Student: The target is a lipocalin-like domain-containing protein from Reichenbachiella, and the site is a patch of its strands and neighbouring loops.

The target sequence is MKKLNSKVKYTVLGLIAILVAVSMSSCDDETELEVKLFIEGTWNATSVTGGVSDDDGDGVSGTDEDPDWSITFNDDSYTVDGDAIIEGNGSYTVDGDKITLDPENGSPTSWKVEDINADYMRASYTDEGDDGSATIEIEFDKQ

The starting design, a 64-residue minibinder, is MEEYNRSKFNIEVNKDGEIKRYLAYIYRINGKYRLELYDEDDDELKEVFEGTLVEAFVKLFRGR

A model of the two together, with the target as the first chain:
Amino acid sequence: MKKLNSKVKYTVLGLIAILVAVSMSSCDDETELEVKLFIEGTWNATSVTGGVSDDDGDGVSGTDEDPDWSITFNDDSYTVDGDAIIEGNGSYTVDGDKITLDPENGSPTSWKVEDINADYMRASYTDEGDDGSATIEIEFDKQ
Amino acid sequence: MEEYNRSKFNIEVNKDGEIKRYLAYIYRINGKYRLELYDEDDDELKEVFEGTLVEAFVKLFRGR
């Protein structure tokens, strides 16, 4: 008895609850939506920092404070212009705070979005091996 | 030709308490990283390495 009535009654309440639930949902869904909201467009690289360290704390670090390249995200695709440390063109996906770049000619890389807003993004990539780990961090300004 | 628009990286290698400094270009082509190493004085290209990111930086750490 109540199940039949609840289908009709809860259709209208379901629409209202969806609006409220979007406001109250988990951070993972909201974070992914924010990345997708801001990521589209063209980003000029402004800083690239890379490094590797071993278990003893020895290592290599390098910084380029005047890179001359950009990356453009549009729908499911990205393109790269200039002499970038990121290979493109290709497709991308967003999963939470991570962007996976899948170039047409190359191997996928997964980048963590450390910070993003309408004007700025900072992202990092870490690769771990037997001899240590390698990290690249890139800062961008939106064009 | 626009071959001069490559960014240079300031590299520090810290090994056994000794710091050595280099200039390098590091960029990705054909699914691999390419590292072009120059002397501290930025004279001539000393070495080119191509490989994964870990291989490129480990090569710098270990030398040739």

Tutor: None of these binders has been made or tested, so every structure and outcome is a prediction.

Student: Does the binder gain or lose predicted affinity with I11->V and L60->D?

Tutor: It loses affinity, and the variant has no reliable pose. Originally, I11 in the first strand grazes target V60, S61 and G62, while L60 in the helix rests against target V60. A charge beside that valine may be costly, but either mutation could be responsible.

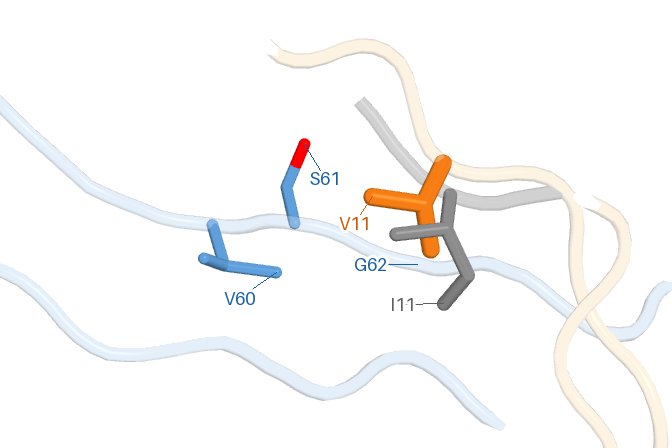
I11->V near target V60, S61 and G62, with the old side chain gray, the new one orange and target residues blue. Throughout, dashed lines are the polar contacts of just the one model drawn; a bond that most other predictions lack is treated as absent in the text.

Student: Would E12->I with N14->L make a stronger or weaker binder?

Tutor: Neither; predicted binding is comparable, so the starting design remains the working design. These first-strand positions keep their backbone hydrogen bonds to target S61 and G59, and binder F61 adds contact with target D54. Backbone pairing needs no particular side chain, which may explain the tolerance.

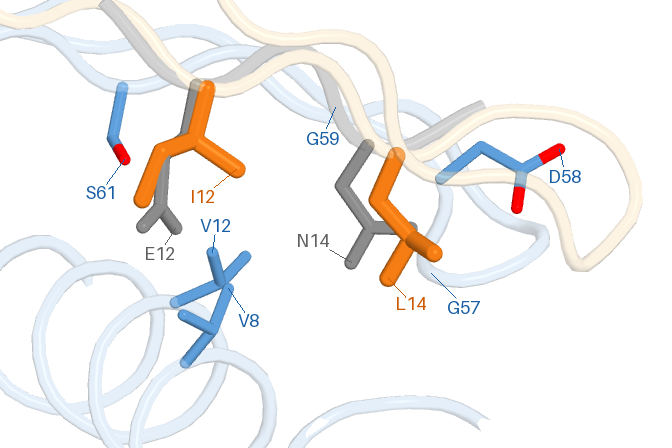
E12->I and N14->L beside target G57, D58, G59 and S61.

Student: Imagine changing only R6->Y and G31->R. How does affinity compare?

Tutor: It is predicted to be lower, with no trustworthy pose. Both are loop positions: R6 skims target D83, and G31's backbone hydrogen-bonds to target E87. Glycine may permit a turn that arginine strains, though the mutations cannot be separated.

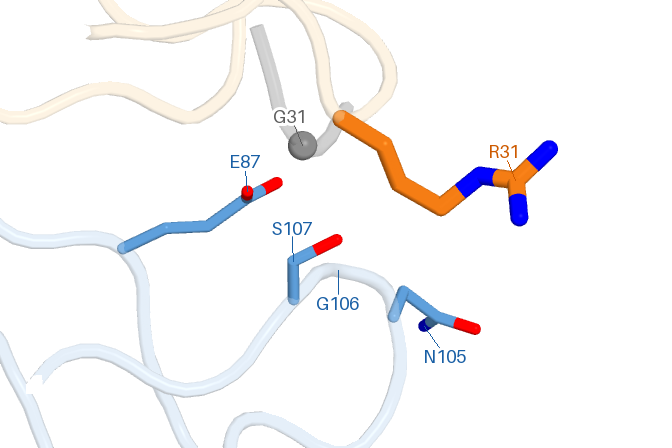
G31->R near target E87, G106 and S107.

Student: How does S7->R alter recognition of the target?

Tutor: Predicted recognition worsens, and the pose becomes uncertain. S7, in the first strand, hydrogen-bonds to target D64 and the backbone of target D68. Arginine might seem suited to these acidic neighbours, but it is probably too long to replace serine's close fit.

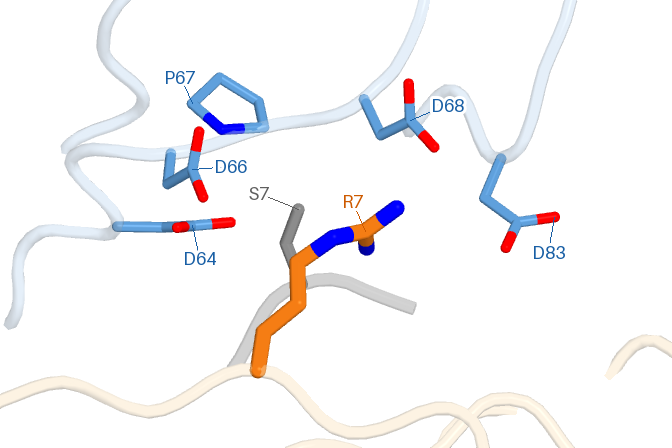
S7->R among target D64, D66, D68 and D83.

Student: Do F9->V and N14->R gain or lose affinity?

Tutor: They lose predicted affinity, leaving no dependable pose. In the first strand, F9 lies against target V48, T63 and D64, and N14 pairs with target G59's backbone. Position 14 accepts leucine in an earlier variant, so I suspect the missing ring, without clearing arginine.

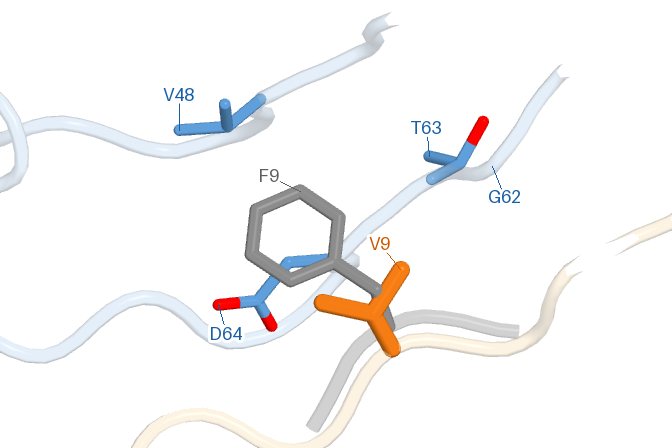
F9->V beside target V48, G62, T63 and D64.

Student: Is the binder stronger or weaker with V54->Y?

Tutor: Much stronger in the prediction, and this becomes the working design. In the helix, valine touches only target D127. Tyrosine reaches target V52, G129, G132, S133 and A134, and hydrogen-bonds to target D131's backbone, while its own backbone bonds to D127. Binder N14 and R28 also gain contacts. The ring apparently covers surface that valine leaves bare, helped by glycines that let it approach closely.

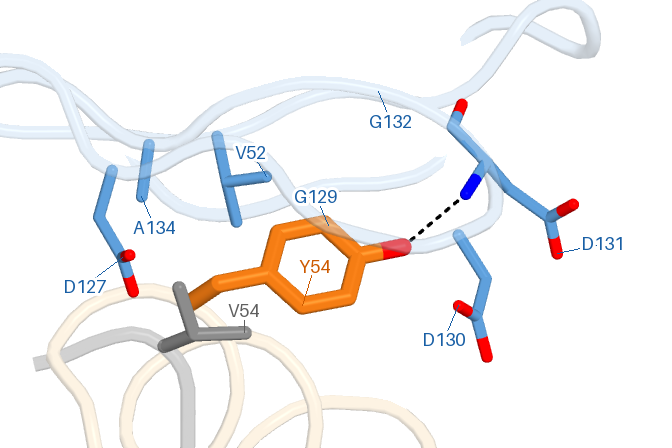
V54->Y beside target V52, D127, G129, D131, G132 and A134.

Student: How would affinity compare after adding Y27->A and F61->L?

Tutor: Predicted affinity is higher, and both are carried forward. Y27, in the second strand, brushes target A84 and I85; alanine makes no lasting contact. In the helix, leucine meets target D58, G59 and V60 just as phenylalanine does. Binder N5 gains contacts with target G82 and D83, while binder R62 loses its salt bridge to target D131. The smaller side chains may let the binder settle differently, but neither earns separate credit.

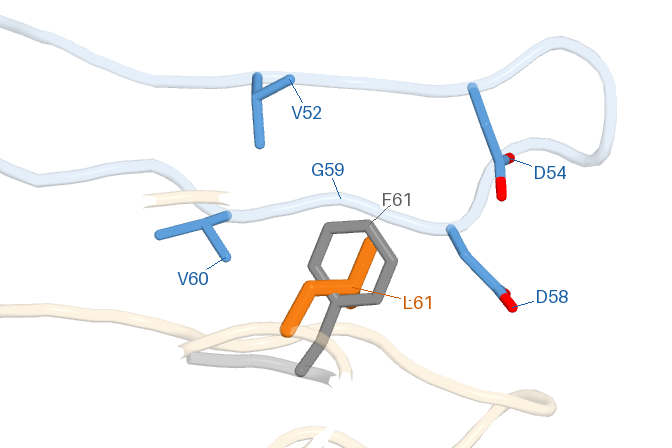
F61->L beside target D58, G59 and V60.

Student: What does R28->Y do to recognition?

Tutor: It worsens in the model. From the second strand, R28 forms a salt bridge with target E87, hydrogen-bonds to target S107 and touches target T109. Tyrosine retains only contact with E87, and binder F9 loses some packing. The positive charge probably matters on this acidic surface.

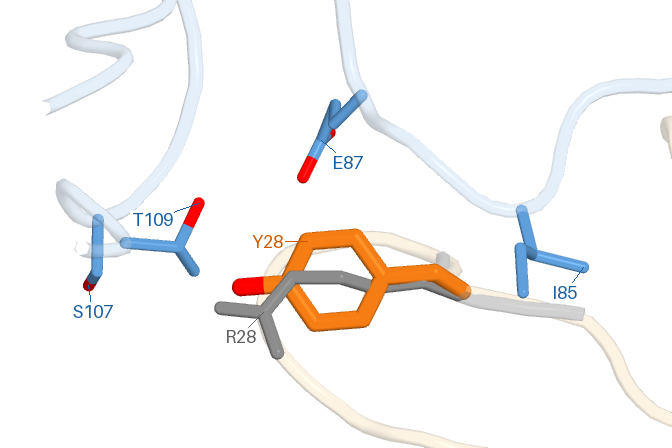
R28->Y near target I85, E87, S107 and T109.

Student: Does R6->A together with R28->Y gain or lose affinity?

Tutor: It loses predicted affinity. Loop position 6 stays marginal, with alanine just grazing target D83. Tyrosine touches target E87 and T109 but cannot form the salt bridge, and binder S7 and G31 lose hydrogen bonds to target D64 and E87. R28->Y is unfavorable alone, so it may account for this.

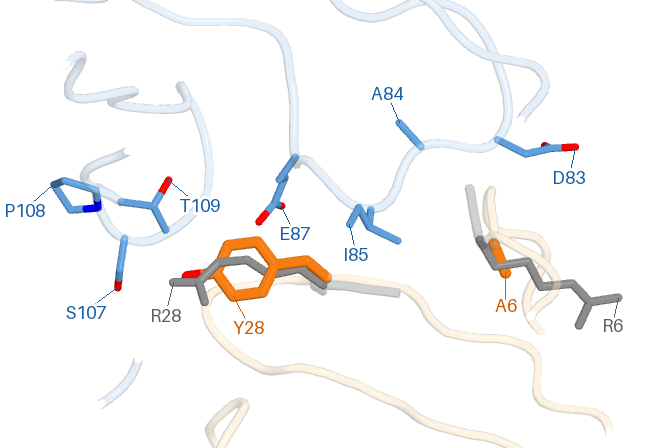
R28->Y and R6->A near target D83, A84, E87, S107 and T109.

Student: Stronger or weaker with E12->S and L61->H?

Tutor: Weaker, by prediction. Serine preserves the strand's backbone bond to target S61. Histidine, in the helix, still meets target G59 and V60 but loses target D58. A polar ring may suit that valine less than leucine or phenylalanine does, although serine could also destabilize the strand.

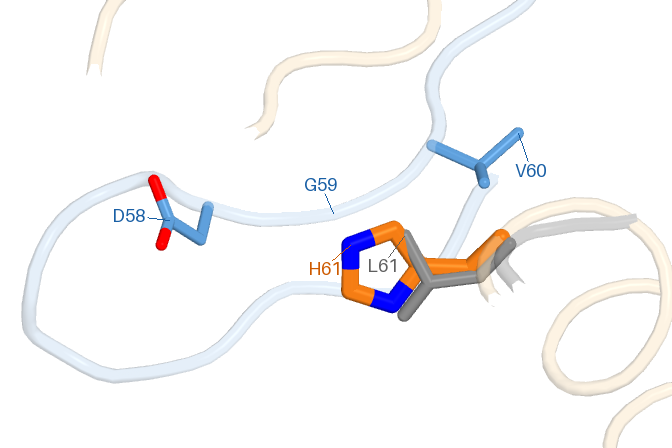
L61->H beside target D58, G59 and V60.

Student: Suppose the only difference is L53->A. How does affinity compare?

Tutor: The model puts it lower. This helix leucine nestles against target Y125, D127, A134, T135 and I136. Alanine keeps the backbone hydrogen bond to D127 but none of the packing, presumably leaving a largely hydrophobic patch uncovered.

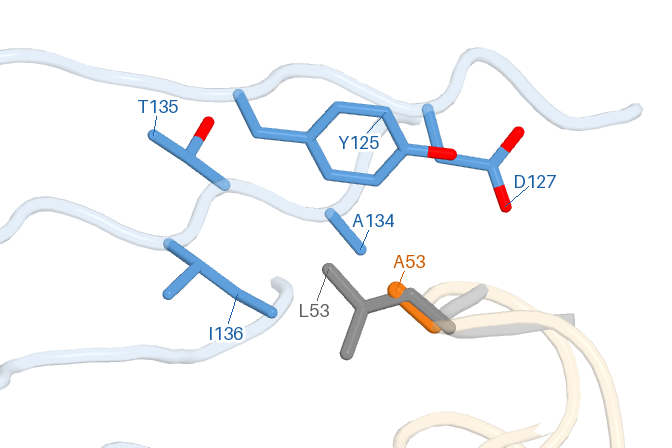
L53->A facing target Y125, D127, A134, T135 and I136.

Student: And how does L53->F affect recognition?

Tutor: Predicted recognition worsens. Phenylalanine keeps target D127, A134 and I136 but gives up Y125 and T135. It reaches target G50, which binder F57 then loses, and binder S7 loses its bond to target D64. With both alanine and phenylalanine faring worse, leucine's size and shape seem to matter.

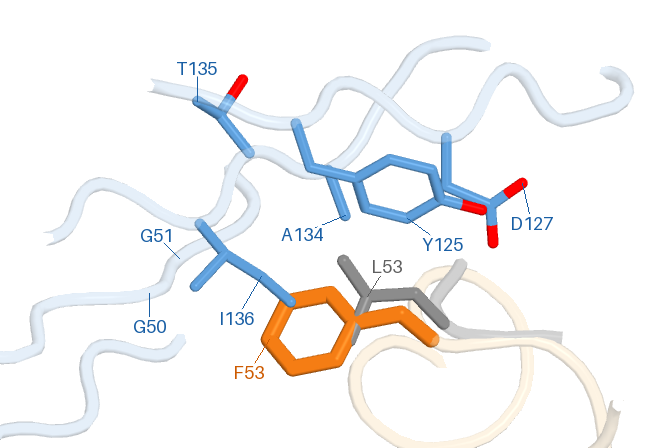
L53->F among target G50, Y125, D127, A134 and I136.

Student: Is affinity gained or lost with S7->W?

Tutor: A great deal of predicted affinity is lost. Tryptophan still hydrogen-bonds to target D64 and adds packing against target V48, D64 and I85. However, its strand neighbour F9 loses target V48, T49 and T63. The large ring seems to displace F9, and together with the arginine result this suggests position 7 has little room.

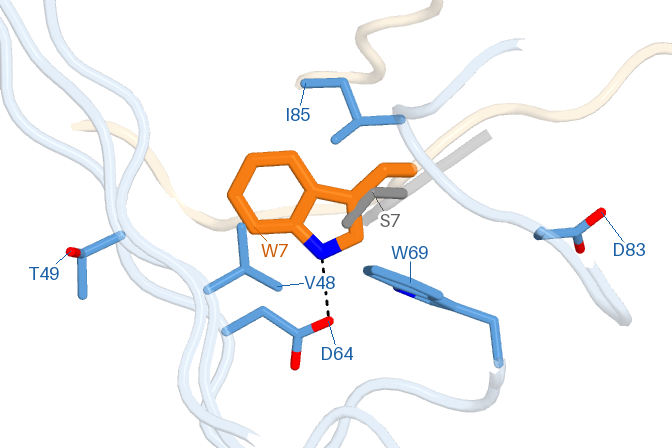
S7->W near target V48, T49, D64 and I85.

Student: Would I11->Y with N30->H bind more strongly or more weakly?

Tutor: More weakly, the prediction says. Tyrosine makes firmer contact than isoleucine with target V60, S61 and G62, and hydrogen-bonds to target G50's backbone. Loop position 30 keeps its backbone bond to target E87. But binder N5 loses target G82, and binder S7 loses its bond to target D64. Those losses may outweigh the gains, though neither mutation can be singled out.

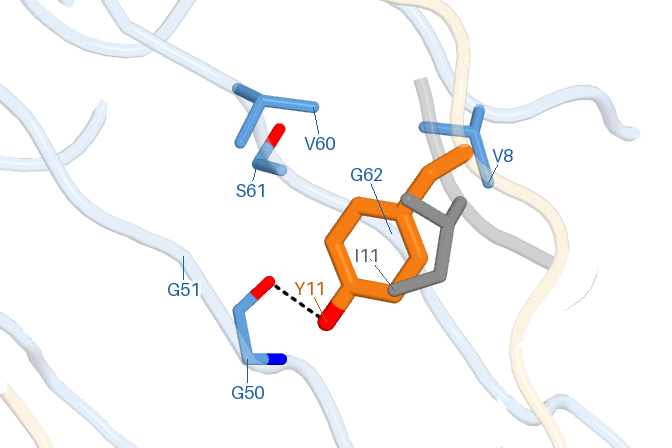
I11->Y near target G50, V60, S61 and G62.

Student: How does affinity compare with just N5->P and E40->I added?

Tutor: It is predicted to be higher, and both join the working design. Both sit in loops. Proline keeps asparagine's contact with target D83 but loses the packing and hydrogen bond at target G82. Position 40 has no persistent target contact either way. The contacts do not explain the gain; proline might stiffen its loop, or removing glutamate might ease repulsion from this acidic target.

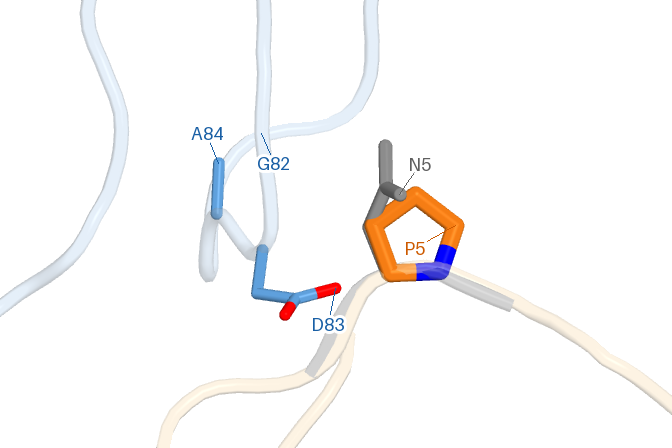
N5->P beside target G82, D83 and A84.

Student: On this working design, how do R6->A and R28->Y alter recognition?

Tutor: It worsens in the prediction. Alanine skims target D83 and A84, as R6 does. Y28 keeps contact with target E87 and T109 and a hydrogen bond to target S107's backbone, but loses the bond to that serine's side chain and the E87 salt bridge. The salt bridge disappears in every variant with Y28, making it the likeliest cause.

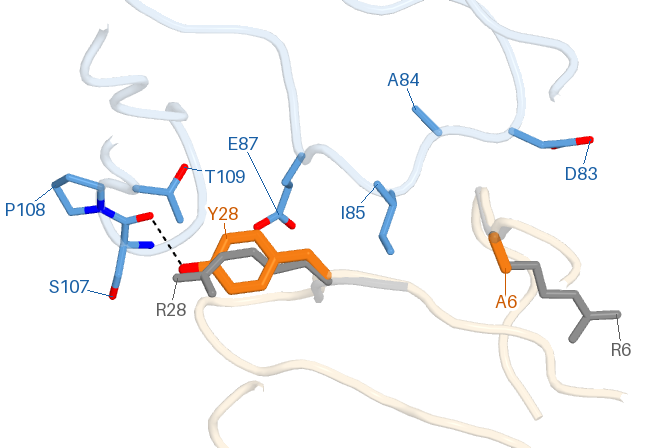
R28->Y and R6->A beside target D83, A84, E87, S107 and T109.

Student: Which design comes out best overall?

Tutor: The one carrying N5->P, Y27->A, E40->I, V54->Y and F61->L. It is predicted to bind far better than the start, with a confidently modelled interface.

Its sequence is MEEYPRSKFNIEVNKDGEIKRYLAYIARINGKYRLELYDIDDDELKEVFEGTLYEAFVKLLRGR

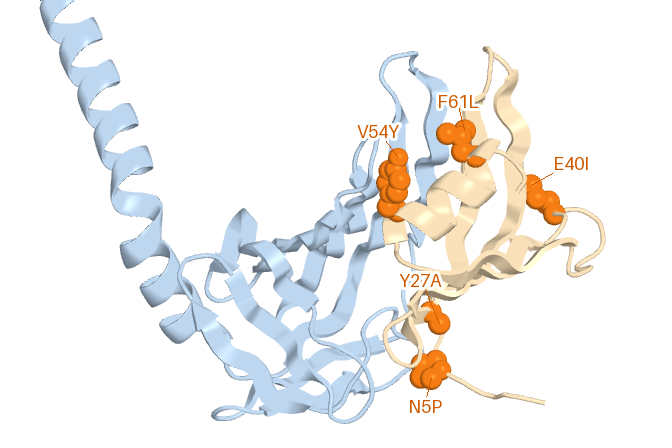
The whole final complex, with the target pale blue, the binder pale orange and side chains that differ from the start as orange spheres.

Student: So what does this target want from a binder?

Tutor: The predictions favor a strand that pairs through binder positions 10, 12 and 14 with target T63, S61 and G59, with some side-chain freedom at 12 and 14. On that strand they favor a small serine at 7 for target D64, and probably phenylalanine at 9 against target V48 and T63. Arginine at 28 supplies the charge for target E87.

In the helix, they favor leucine at 53 against target Y125, A134 and I136, and tyrosine at 54 along the target's G129 to A134 stretch, the clearest single gain. Hydrophobic side chains at 57, 60 and 61 surround target V60.

They argue against bulk at 7, replacing R28 with tyrosine, and shrinking or enlarging L53. Less certainly, since these come from paired mutations, they disfavor polar residues at 60 and 61 and replacing the glycine at 31.